Substitutions in an antibody Fv modelled against an HPr family phosphocarrier protein

The target was the HPr family phosphocarrier protein of Pelagibaculum spongiae (residues given without a prefix): MNSLTSSISVALCNRKGLHTRAAGKLVAVASQYDSSLKVNFNGRSADGHSIINLLTLGAPVNSVLELVACGDDAEPLLKAIHQLIASGFDEQEETS

Starting Fv (heavy chain H: and light chain L:, each numbered sequentially): VH: EVQLVESGGGLVKPGGSLKLSCTASGFTFSTYSMSWVRQTPEKRLEWVAFINKDGGRKYYPDTVKGRFTISRDNAENTLYLQMSSLKSEDTAIYYCARERRNRMDYWGLGTTLTVSS VL: DIQMTQSPSSLSASLGGRVTITCKASQDVDEMLAWYQHKPGKGPRLLIHYAKTLEPGIPSRFSGSGSGRDYSFSISNLEPEDVATYYCLQAKKGYSFGAGTKLELK

Every structure and every effect on binding described here was computed by prediction, and none was measured.

1. H:R101K, in CDR-H3, left predicted affinity about where it was. The arginine had hydrogen-bonded to H49 and lain against it, while its backbone bonded to that of D34. The lysine kept a backbone bond to D34 and contact with H49, but traded the H49 hydrogen bond for bonds to the backbone of S31 and Y33. Either long, positive side chain apparently could find partners here. The starting design remained the incumbent.

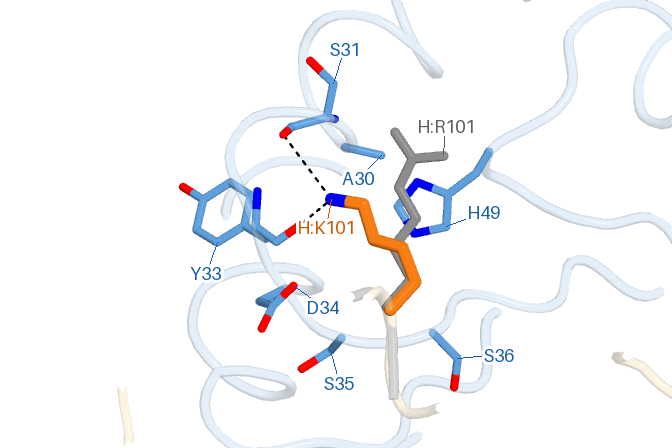
H:R101K beside target S31, Y33, D34 and H49, with the old side chain in gray, the new one in orange and target residues in blue, as in all close-ups. The close-ups each come from a single predicted structure, whose polar contacts are dashed; some don't hold up in repeat predictions, and the text doesn't count them.

2. The mutant carrying H:Y32P and H:R101E came out far behind in the prediction. It could not be placed reliably on the target, so its contacts were unknown. H:Y32, in CDR-H1, had made no consistent contact, but proline may have distorted its loop, and glutamate at H:101 would have brought a negative charge close to D34. Either could have been responsible, and neither was kept.

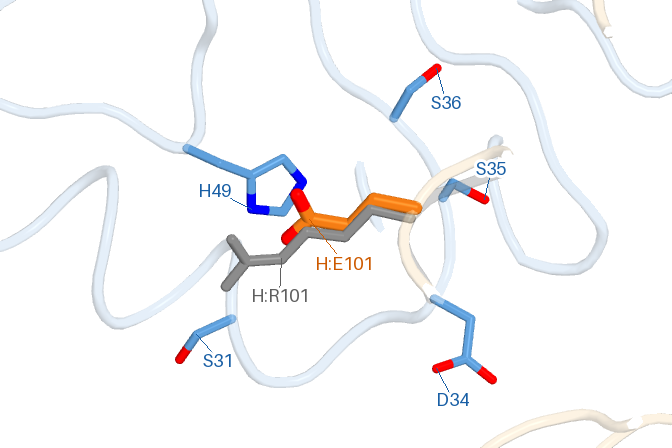
H:R101E near target D34 and H49, with the mutant laid onto the earlier design's pose.

3. With H:Y59R and L:K92Y, predicted affinity increased greatly. In CDR-H2, H:Y59 had rested against N2 and L4 and hydrogen-bonded to D72; the arginine touched M1 and formed a salt bridge with D72, a loop residue already paired with H:R57. In CDR-L3, the tyrosine preserved the lysine's backbone bond and contact with T5 and also reached C70, while H:N102 gained contact with G71. Better charge pairing and broader coverage of the strands were both plausible contributors. This mutant became the incumbent.

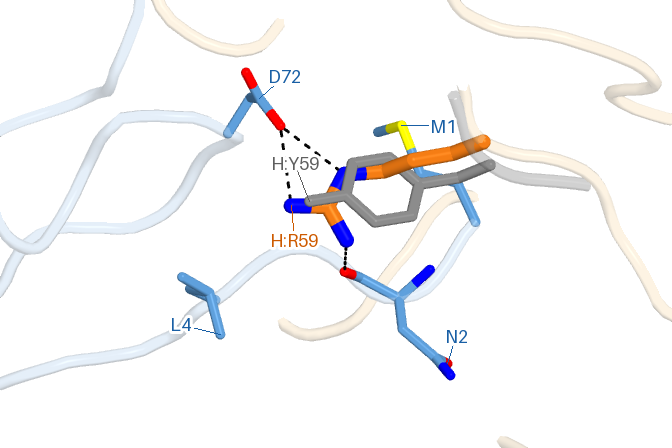
H:Y59R with target M1, N2, L4 and D72.

4. H:T31N combined with the reversion H:R59Y caused a large decrease in predicted affinity. The restored tyrosine offered D72 a hydrogen bond in place of the salt bridge, and the M1 contact disappeared. The asparagine in CDR-H1 only grazed D34, where threonine had made no regular contact. Loss of the charge pair was the likelier cause, although the substitutions were not separated. Both were discarded.

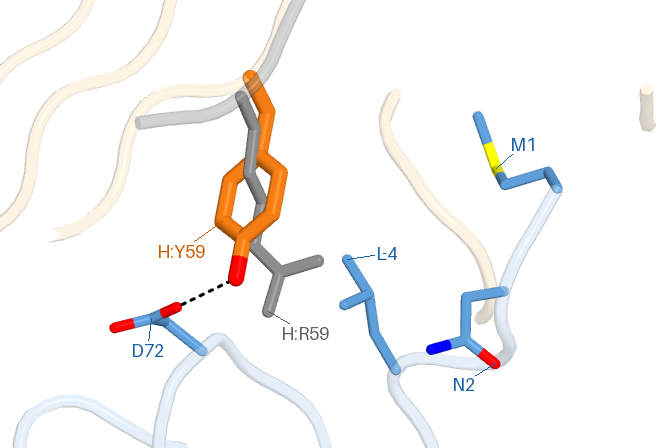
H:R59Y with target M1, N2, L4 and D72.

5. Substituting H:F50G and H:R57H together put the mutant far behind the incumbent in the prediction. No dependable binding pose emerged. Both original CDR-H2 side chains had lain against D72, and the arginine had formed a salt bridge with it. Glycine has no side chain and histidine is shorter and mostly uncharged, so the pair probably dismantled much of the site that held D72. The incumbent stood.

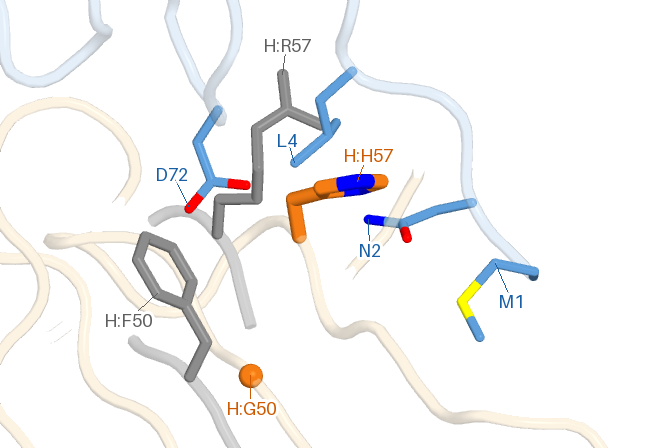
H:R57H and H:F50G near target D72 and the N-terminal residues M1, N2 and L4.

6. Predicted affinity decreased for the CDR-H2 pair H:K53L and H:R57H. The Fv adopted a different pose, in which the histidine lay against R44 and T56 and no longer met D72. The leucine lacked even the lysine's faint contact with Q32 and D34. The shift suggested that H:R57 helped fix the orientation of the Fv, though H:K53L may have contributed. Neither substitution was retained.

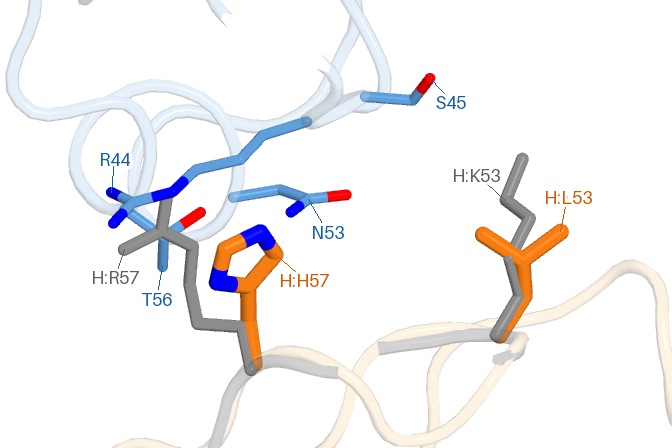
H:R57H and H:K53L with target R44 and T56, the old binder being laid onto the new pose.

7. H:R59K, tested alone, came out behind in the prediction. The lysine still formed a salt bridge with D72, and touched N2 where the arginine had touched M1. Positive charge was therefore not the whole preference at this position. The flat guanidinium group of arginine, with its additional hydrogen-bond donors, may have fitted the carboxylate and its surroundings better. H:R59 stayed.

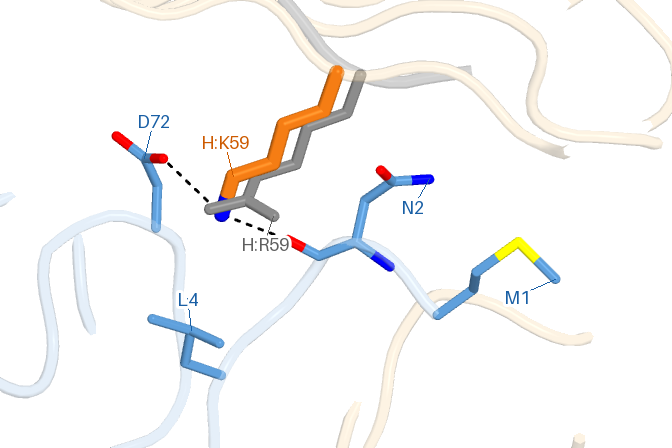
H:R59K with target M1, N2, L4 and D72.

8. For H:R101E with L:D30W, predicted affinity decreased sharply. The mutant had no trustworthy pose. In the incumbent, H:R101 had engaged D34 and H49, and L:D30 in CDR-L1 had formed a salt bridge with the strand residue K38. As in mutant 2, repulsion between the new glutamate and D34 was plausible, but the bulky tryptophan also removed a charge partner of K38. The incumbent was unchanged.

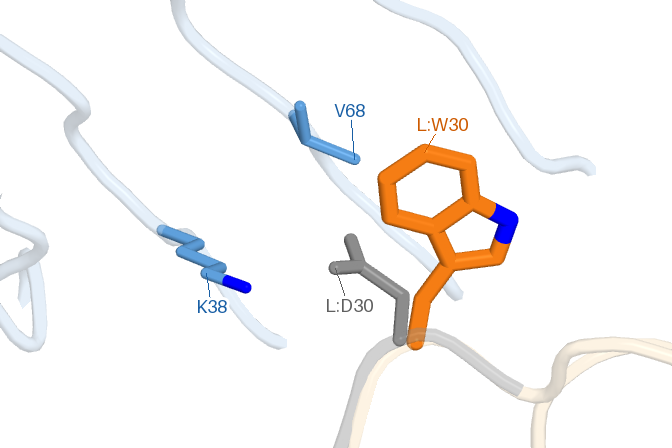
L:D30W near target K38 and V68, with the mutant laid onto the earlier design's pose.

9. The mutant with L:E31D and L:Y50F came out ahead in the prediction. The glutamate in CDR-L1 had only brushed K38, whereas the shorter aspartate formed a salt bridge with it, and L:M32 also came against that lysine. In CDR-L2, phenylalanine covered S36 and D47 as tyrosine had, suggesting that the hydroxyl was dispensable. H:R101 lost its backbone-to-backbone bond with D34. The better-placed carboxylate was the most visible gain, but its effect was not isolated. Both substitutions entered the incumbent.

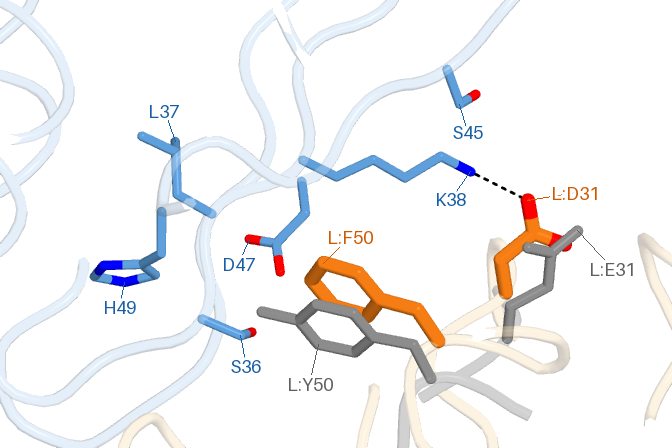
L:Y50F and L:E31D with target S36, K38 and D47.

10. H:F50R and L:D30W together gave a large decrease in predicted affinity. The new arginine touched M1 and formed a salt bridge with D72, but H:R57 lost its own, so the added charge seemed to displace an existing partner. The tryptophan kept the backbone bond to K38 and leaned on E66, without the aspartate's salt bridge. L:M32 also left K38, and H:N102 lost a backbone bond with D34. The losses spanned both chains, and neither substitution was carried forward.

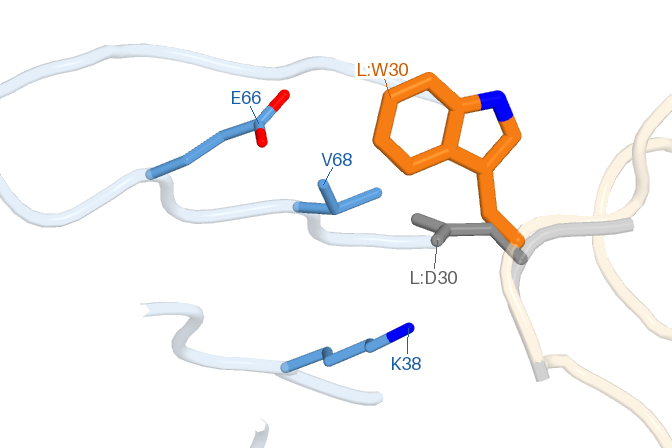
L:D30W with target K38, E66 and V68.

11. L:D30N on its own increased predicted affinity. The asparagine made only marginal contact with K38, giving up the aspartate's salt bridge and backbone bond. L:F50 shifted from S36 onto K38 and A46, L:M32 moved from K38 to S36, and H:N102 lost its backbone bond with D34. These contacts did not clearly explain the gain. With L:D31 already paired to K38, an adjacent acid may have been redundant, and a neutral residue of similar size may have let the neighbours settle better. The mutant became the incumbent.

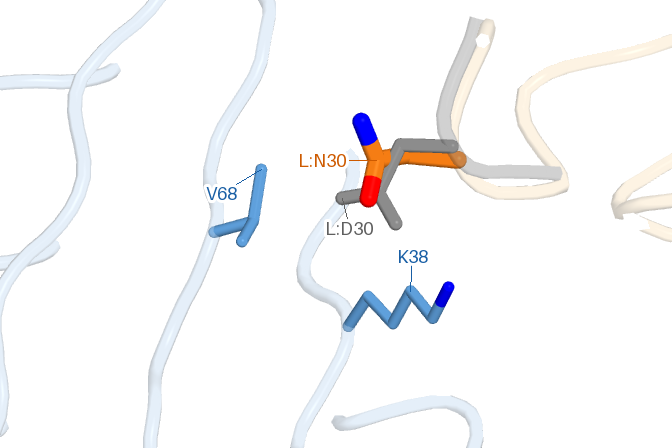
L:D30N with target K38 and V68.

12. Combining H:E99V with the reversion L:F50Y left the mutant behind in the prediction. Valine in CDR-H3 skimmed D34 much as glutamate had. The tyrosine hydrogen-bonded to the backbone of L37 and stayed on D47, but lay against S36 in place of K38 and A46. New hydrogen bonds from H:N102 to D34 and L:N30 to K38 did not compensate. The hydroxyl may have drawn the ring out of a better position, although an effect of H:E99V could not be excluded. Both were dropped.

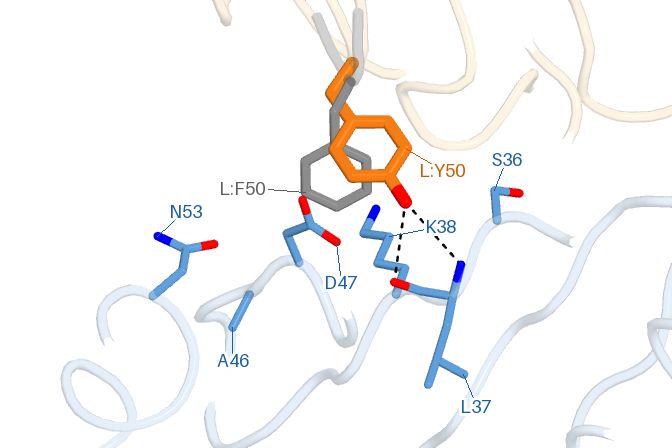
L:F50Y with target S36, L37, K38, A46 and D47.

13. A decrease in predicted affinity followed L:D31N and L:K93L. The asparagine lost the salt bridge to K38 and retained only slight contact with K38 and S45. The leucine in CDR-L3 sat more closely on T5 than the lysine had, and L:N30 gained a hydrogen bond to K38. With L:30 and L:31 both neutral, K38 had lost its charge partner, which probably outweighed those gains. The incumbent was kept.

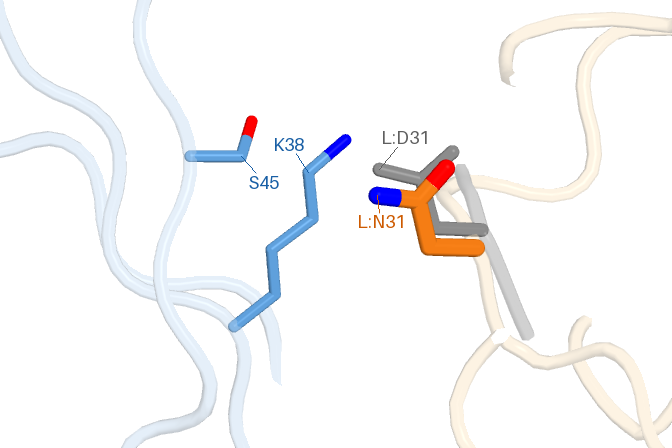
L:D31N with target K38 and S45.

14. The single substitution H:R57G came out far behind in the prediction. The salt bridge to D72 vanished, and glycine made no lasting contact in its place. This isolated a position that mutants 5 and 6 had changed only in combination: H:R59 evidently could not make up for H:R57, and glycine may also have loosened CDR-H2. The arginine was retained.

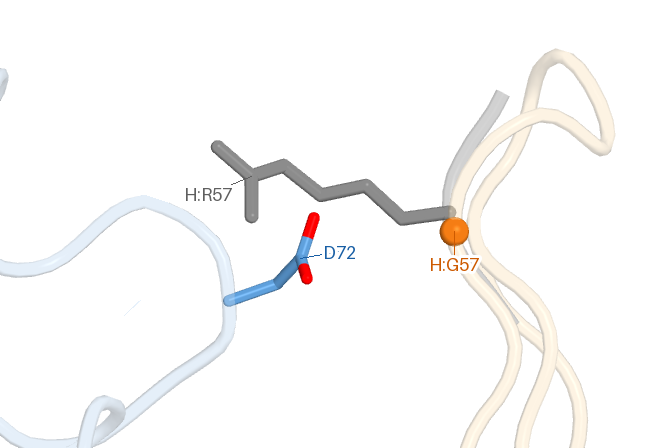
H:R57G with target D72.

15. With H:N52K and H:R101Y, predicted affinity decreased. The lysine in CDR-H2 formed a salt bridge with D72, which asparagine had scarcely reached. The tyrosine lay against S31 and D34 as well as H49 and kept a backbone bond to D34, while H:S33 and H:N102 gained bonds to D34. The contacts thus did not account for the result. Crowding of positive charge around D72, as suspected in mutant 10, or loss of the charge near D34 were possible causes. Neither substitution was adopted.

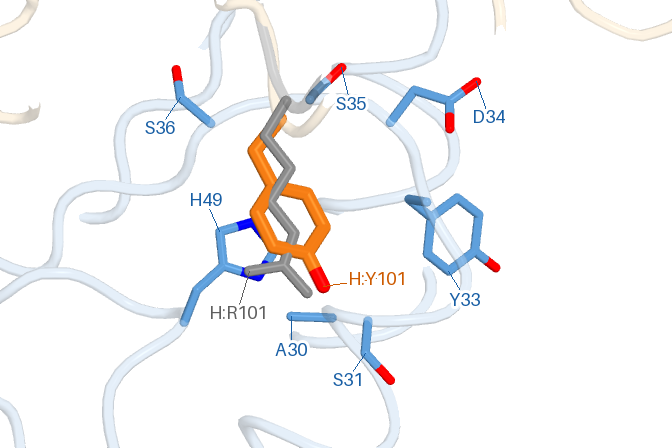
H:R101Y with target S31, D34 and H49.

16. L:F50I placed the mutant behind the incumbent in the prediction. Phenylalanine had spanned K38, A46 and D47, whereas isoleucine just reached D47; H:R101 picked up a contact with S35. Hydrophobicity alone was apparently insufficient, as the shorter, branched side chain could not cover the strands as the flat ring did. L:F50 remained.

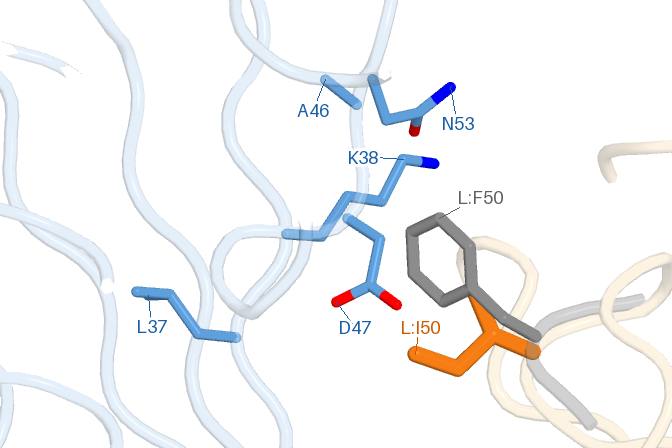
L:F50I with target K38, A46 and D47.

17. Predicted affinity decreased greatly with H:R100G and L:Y92R. The arginine at L:92 preserved the backbone bond to T5 but lost the ring's contacts with T5 and C70, and H:N102 withdrew from G71, undoing gains seen in mutant 3. H:100 stayed at the fringe of D34, although glycine may have made CDR-H3 more flexible. New hydrogen bonds from H:S33 to D34 and H:K53 to the backbone of Q32 did not offset these changes. The mutant was set aside.

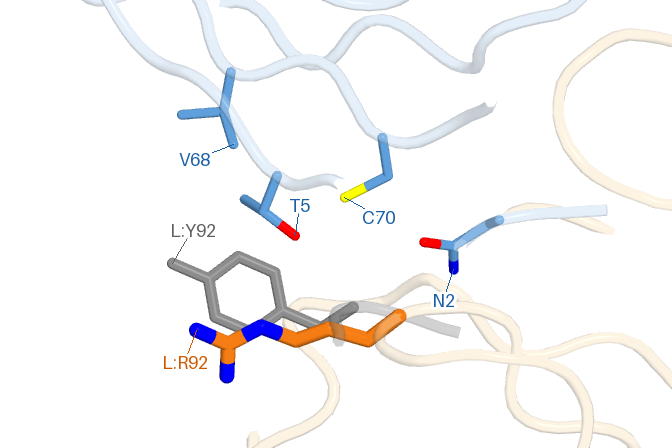
L:Y92R with target N2, T5, V68 and C70.

The best design overall was mutant 11, which carried H:Y59R, L:D30N, L:E31D, L:Y50F and L:K92Y. It came out far ahead of the starting Fv in the prediction, with a confidently modelled interface.

Final Fv: VH: EVQLVESGGGLVKPGGSLKLSCTASGFTFSTYSMSWVRQTPEKRLEWVAFINKDGGRKRYPDTVKGRFTISRDNAENTLYLQMSSLKSEDTAIYYCARERRNRMDYWGLGTTLTVSS VL: DIQMTQSPSSLSASLGGRVTITCKASQDVNDMLAWYQHKPGKGPRLLIHFAKTLEPGIPSRFSGSGSGRDYSFSISNLEPEDVATYYCLQAYKGYSFGAGTKLELK

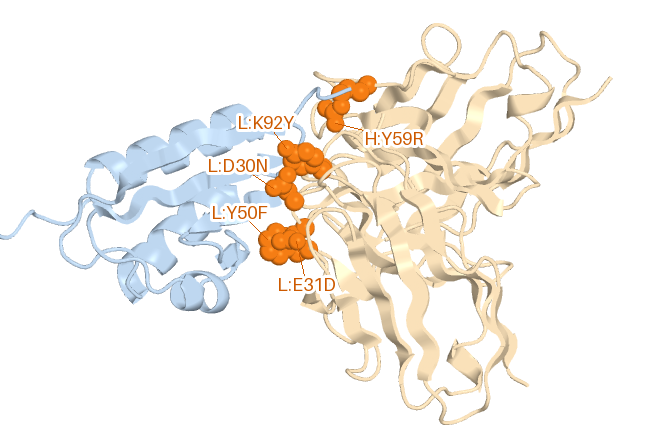
The final complex, with the target in pale blue, the Fv in pale orange and the side chains that differ from the start as orange spheres.

On this target, the predictions favored holding D72 with arginines at H:57 and H:59, supported by the ring of H:F50. At K38 they favored an aspartate at L:31 next to a neutral asparagine at L:30. The exposed strands suited aromatic rings, with L:F50 over K38, A46 and D47 and L:Y92 over T5 and C70, while L:M32 and H:N102 filled in around S36, C70 and G71. Near D34 and H49, a long, positive side chain at H:101 served, whether arginine or lysine.

The clearest changes to avoid, each tested alone, were glycine at H:57, lysine at H:59 and isoleucine at L:50. Evidence from paired substitutions also argued against glutamate at H:101, tryptophan at L:30, neutralizing L:31, removing the ring at L:92 and adding further positive charge around D72. Extra hydrogen bonds and salt bridges did not reliably raise predicted affinity; the predictions favored well-placed charge partners for D72 and K38, with flat rings covering the strands.